# Designing a minibinder against a Magasanikbacteria CARD domain-containing protein

How can a small protein cover greasy side chains that lie among charged ones? Burying hydrocarbon is favorable, but stripping water from a charge is costly unless a polar partner takes its place. The largely helical site on this CARD domain-containing protein from Candidatus Magasanikbacteria poses that problem, with leucines and methionines interspersed among acidic and basic residues.

Target sequence: MNNEEPTIQDVLVAVGNYATHTDQKLSELSTRLTKVEALMVTKDYLDTKLADLRGDMAVLTRKEDMKIKTLVDILADKKILTADDAKRIYAMEPFAQLAL

Starting minibinder, 94 residues: SSSEILDILIYEISQQAERSEELIKKAEDILENGILSDEERKELKKFLKKQLKNFLIQGKIIIEIMKALGFSPEEIEVVLEIVKKVENKYNKVI

All structures and binding changes described here are computed predictions, not experimental observations. The binder meets the target with two helices and the loop between them. Each candidate carries a binder mutation and is compared with the incumbent, the best design so far.

## 1. R19Y

Can you tell whether R19Y damages the interface?

Yes, binding is predicted to suffer. In helix 1, binder R19 rests against target L60, whereas the tyrosine variant cannot be placed reliably. A rigid ring may be a poor substitute for a long, flexible, charged side chain, but there are no dependable new contacts to explain the loss. R19 stays.

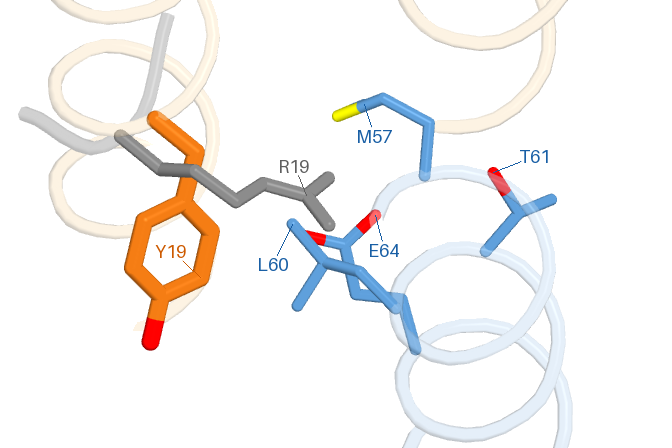
R19Y is shown with target M57, L60, T61 and E64, with the old side chain gray, the new one orange and target residues blue. Each close-up shows one of several predicted models, with close polar atoms joined by dashes; the text follows the consensus of the predictions, so the two can differ.

## 2. N54S

If N54S goes into the binder, is the complex more or less stable?

About equally stable, by prediction. Binder N54, in helix 2, lies against target T61, which the shorter serine only grazes. Loosening this contact has little effect, suggesting that asparagine contributes little here. The incumbent stands.

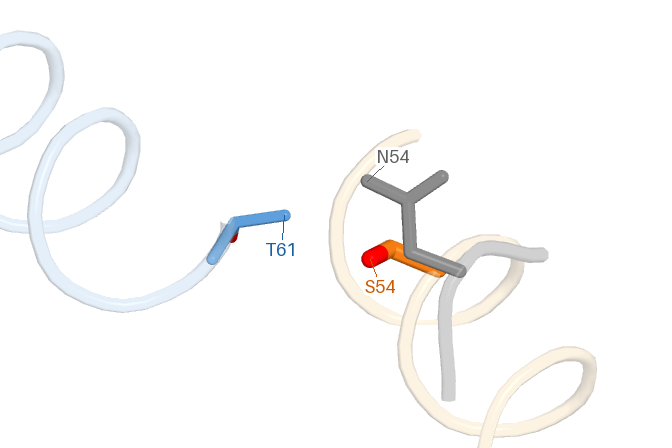
N54S is shown beside target T61.

## 3. Q58Y

Can you say whether Q58Y raises binding?

It doesn't; it lowers predicted binding. Binder Q58, in helix 2, donates a hydrogen bond to target D65. The tyrosine variant yields no trustworthy arrangement, so its contacts are unknown. The bulky ring plausibly cannot fit where the slender amide meets the carboxylate. Q58 is retained.

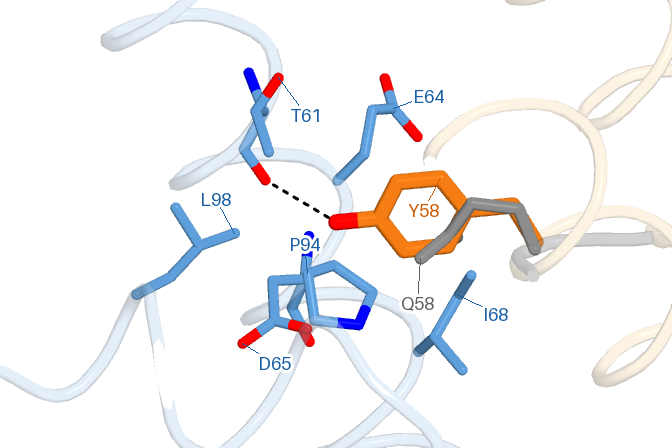
Q58Y is shown among target T61, E64, D65, I68, P94 and L98.

## 4. A68L

Which better describes the A68L variant: a stronger binder than the incumbent, or a weaker one?

A weaker one, as modelled. Binder A68, in helix 2, sits against target D85. With leucine, the binding geometry is uncertain. Crowding an acidic residue with a larger hydrocarbon is a possible cause, though no reliable structure confirms it. Alanine remains.

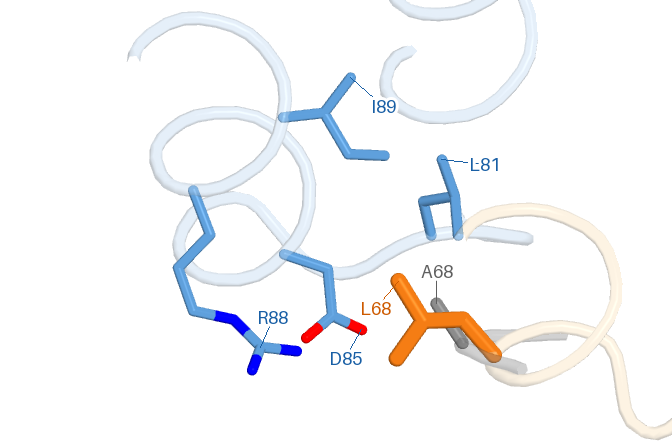
A68L is shown with target L81, D85, R88 and I89.

## 5. E21I

What's E21I likely to do to binding?

Likely nothing, according to the prediction. Binder position 21 lies in helix 1 and makes no lasting contact with the target as either glutamate or isoleucine. That probably explains why such a sharp chemical change is tolerated. The mutation is not adopted.

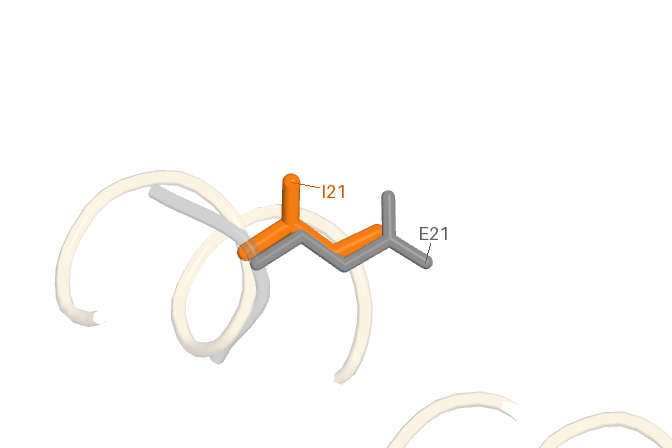
E21I is shown with no target residue close enough to be drawn.

## 6. I57H

Should I57H be considered a gain-of-binding variant?

No, its predicted effect is neutral. Binder I57, in helix 2, contacts target E93, while histidine lies against neighboring target M92 and P94. Elsewhere, binder L9 picks up target L71, and binder K60 loses target M92. The contacts seem to be redistributed without net benefit, and I57 stays.

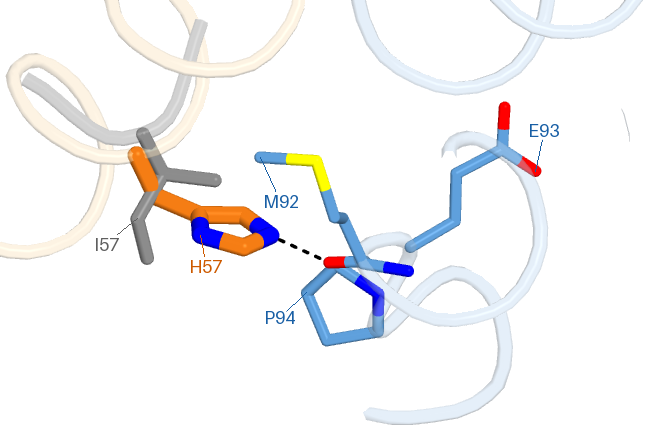
I57H is shown beside target M92, E93 and P94.

## 7. G34F

Can you tell whether G34F harms the interface?

No, it is predicted to benefit binding. Binder G34, in the connecting loop, scarcely reaches target L46. Phenylalanine settles against target Y45, L46 and K49. The gain probably comes from covering surface that glycine leaves open, since an aromatic ring suits tyrosine, leucine and the hydrocarbon stem of lysine. G34F is carried forward in the new incumbent.

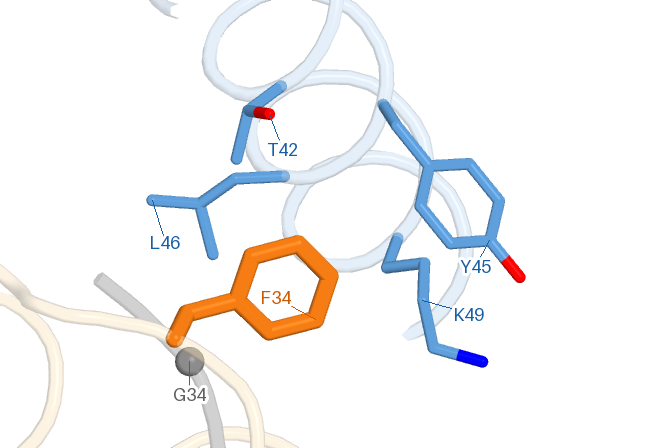
G34F is shown with target T42, Y45, L46 and K49.

## 8. Q58N

With Q58N in the binder, is the complex more or less stable?

Less stable, in the model. Asparagine preserves the hydrogen bond to target D65 and adds contact with target I68. Binder Q51 gains a hydrogen bond to target T61, but binder I62 loses target I68. The shorter amide may reach its partner only by disturbing nearby packing, so keeping the bond is apparently not enough. Q58 remains.

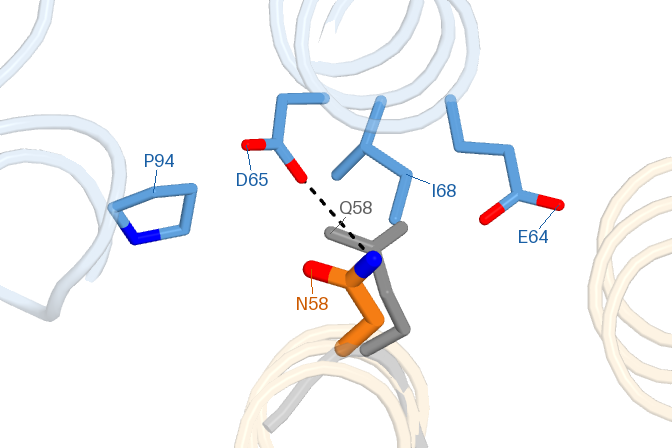
Q58N is shown among target E64, D65, I68 and P94.

## 9. I30M

Can you say whether I30M raises binding?

It doesn't; computed binding is flat. Binder I30, in helix 1, meets target L50, while methionine also extends to target L46, K49 and L53. Both side chains suit this largely hydrophobic patch, and the cost of ordering flexible methionine may cancel its wider reach. The incumbent keeps I30.

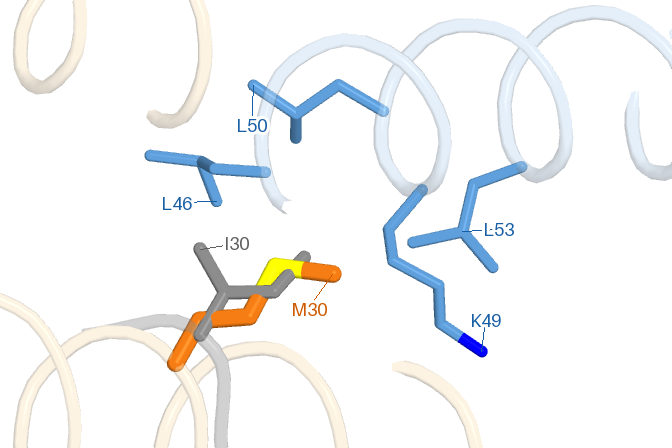
I30M is shown with target L46, K49, L50 and L53.

## 10. E64I

Is the E64I variant a stronger binder than the incumbent, or a weaker one?

A weaker one, by prediction. Binder E64, in helix 2, forms a salt bridge with target R88 and rests on target M92. Isoleucine touches both, plus target I89, but cannot pair with a charge. Binder I61 also gains target I89, while binder I5 loses target L75 and I80, and binder I65 loses target V72. The lost bridge and lost packing may both contribute. Glutamate stays.

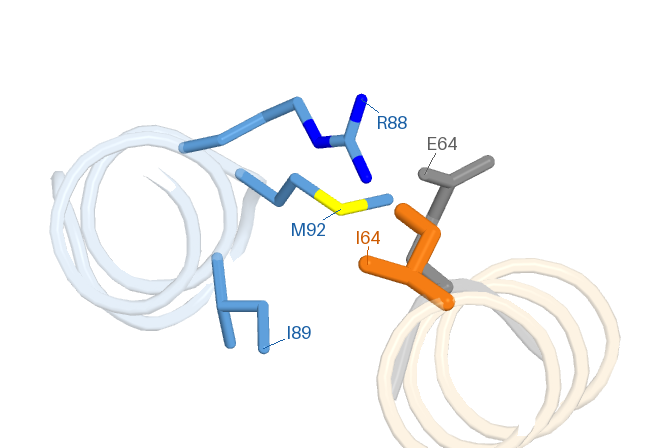
Binder E64I is shown beside target R88, I89 and M92.

## 11. K26R

What's K26R likely to do to binding?

Likely enhance it, the model says. In helix 1, binder K26 lies against target L53 and forms a salt bridge with target D56. Arginine has the same partners, so the contacts alone do not explain the gain. Its broad guanidinium group may offer the carboxylate better hydrogen-bonding geometry. K26R joins G34F in the incumbent.

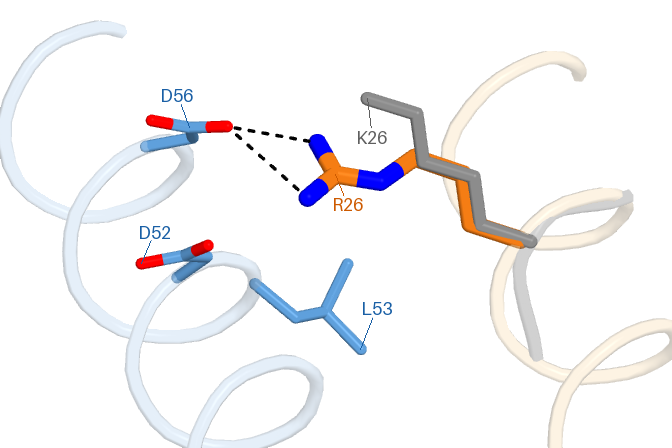
K26R is shown with target D52, L53 and D56.

## 12. Q16A

Should Q16A be considered a gain-of-binding variant?

No, it is expected to lose binding. Binder Q16, in helix 1, lies along target E64, which alanine hardly reaches. A new hydrogen bond from binder Q58 to target E64 does not make up the difference. A longer polar side chain seems better suited to covering this acidic surface, and Q16 is retained.

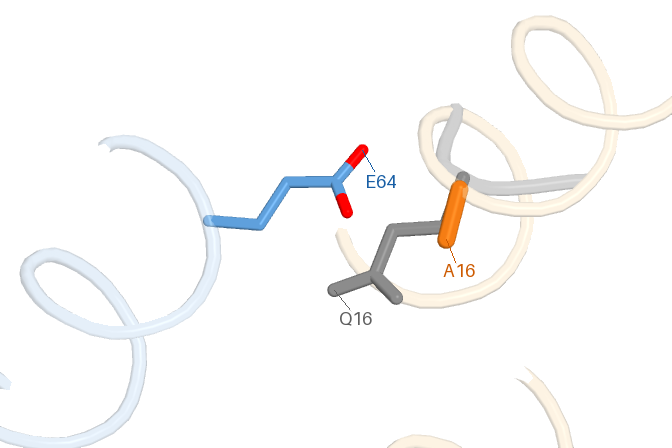
Q16A is shown beside target E64.

## 13. I8Y

Can you tell whether I8Y damages the interface?

No, binding is predicted to hold. Binder position 8, in helix 1, contacts target L71 as either isoleucine or tyrosine. Binder I65 replaces binder I62 against target I68, and binder I5 loses target I80. Either side chain apparently gives the target leucine adequate nonpolar cover. The incumbent keeps I8.

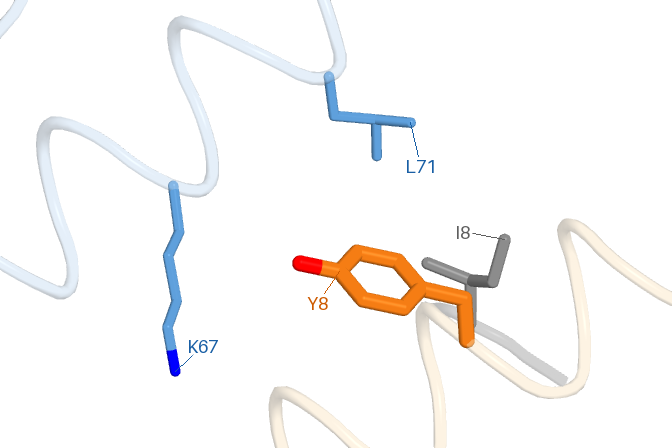
I8Y is shown with target K67 and L71.

## 14. I35P

If I35P goes into the binder, is the complex more or less stable?

About equally stable, as computed. Binder I35, in the loop, only brushes target L39 and L46, and proline makes no persistent contact. Binder I65 gains target I68, while binder I8 loses target L71. The loop appears to tolerate proline's restricted backbone at a position with little contact to lose. I35P is not carried forward.

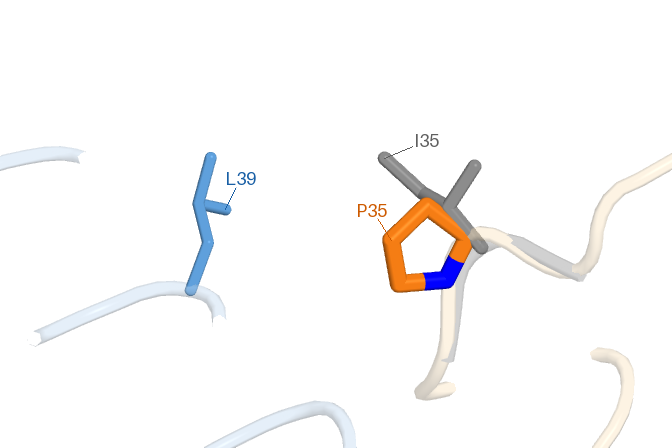
I35P is shown near target L39.

## 15. Q58F

Can you say whether Q58F raises binding?

It doesn't; it lowers predicted binding sharply. Phenylalanine presses against target E64 and I68 but cannot make glutamine's hydrogen bond to target D65. Binder E12 ends up near the like charge of target E64, while binder I5 and I8 lose target I80 and L71, respectively. Together with the tyrosine and asparagine results, this suggests that the position needs both polarity and a particular reach. Q58 stays.

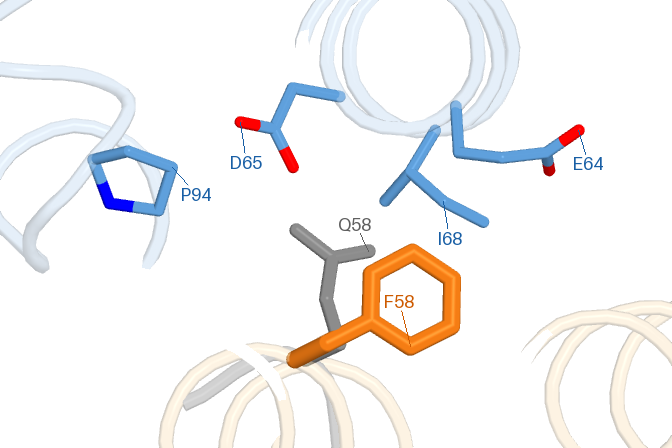
Q58F is shown among target E64, D65, I68 and P94.

## 16. N54H

Which better describes the N54H variant: a stronger binder than the incumbent, or a weaker one?

A stronger binder, by prediction. In the incumbent, binder N54 only skims target T61. Histidine fits against target T61 and E64 and forms a hydrogen bond with target D65. Binder R19 also gains target M57 and is no longer near the like charge of target K67. The polar ring seems to span a gap that asparagine and serine leave open. N54H is adopted.

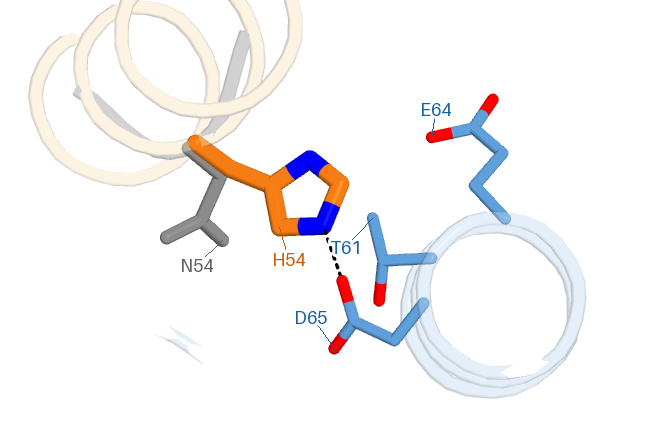
N54H is shown with target T61, E64 and D65.

## 17. Q51H

What's Q51H likely to do to binding?

Likely nothing, as modelled. Binder position 51, in helix 2, rests on target M57 with either side chain. Binder E40 and L44 gain target L50, and binder H54 adds a hydrogen bond to target E64. Meanwhile, binder L9, R19 and F47 lose target L71, M57 and L53, respectively. These changes appear to balance, and Q51 remains.

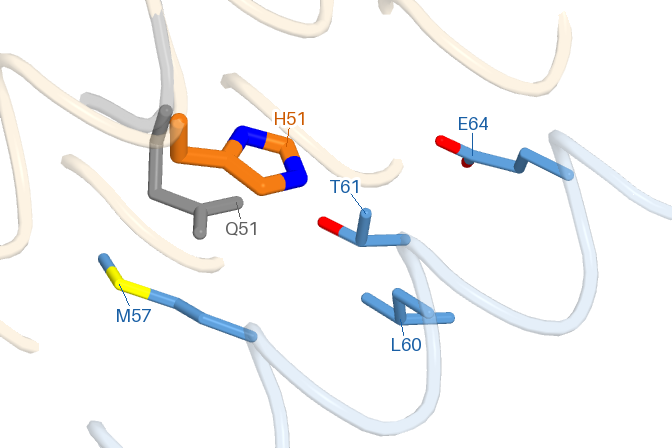
Q51H is shown with target M57, L60, T61 and E64.

## The resulting design

The best design carries K26R+G34F+N54H. It is predicted to bind far better than the starting minibinder, and its interface is modelled with confidence.

Final sequence: SSSEILDILIYEISQQAERSEELIKRAEDILENFILSDEERKELKKFLKKQLKHFLIQGKIIIEIMKALGFSPEEIEVVLEIVKKVENKYNKVI

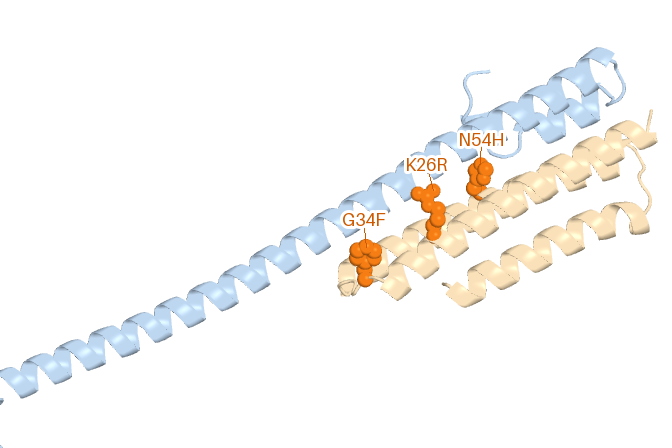
The final complex is shown with the target pale blue, the binder pale orange and the side chains changed by K26R+G34F+N54H as orange spheres.

## What this target wants from a binder

The predictions favor nonpolar cover along the length of the site. At one end, an aromatic ring at binder position 34 covers target T42, Y45, L46 and K49. Binder L23, I30 and F47 continue along the strip formed by target L50, L53 and M57. Farther on, binder I5, I8, L9, I61, I62, I65 and L69 meet the hydrophobic surface around target I68, L71, V72 and I80. Most of these binder positions are untested, so their roles rest on modelled contacts.

The predictions also favor well-fitted partners for the target's charges. On the binder, that means arginine at 26 for target D56, glutamate at 64 for target R88, and histidine at 54 with glutamine at 58 for target D65. Long polar side chains at binder positions 16 and 19 attend to target E64, with R19 forming a salt bridge in the final model.

The binder changes to avoid, by prediction, are aromatic rings or a shorter amide at 58, tyrosine at 19, trimming 16 to alanine, enlarging 68 to leucine, and trading the charge at 64 for isoleucine. Extra contact alone does not reliably improve computed binding. Added bulk appears to help where it covers open surface with matching chemistry and leaves the existing polar pairs intact.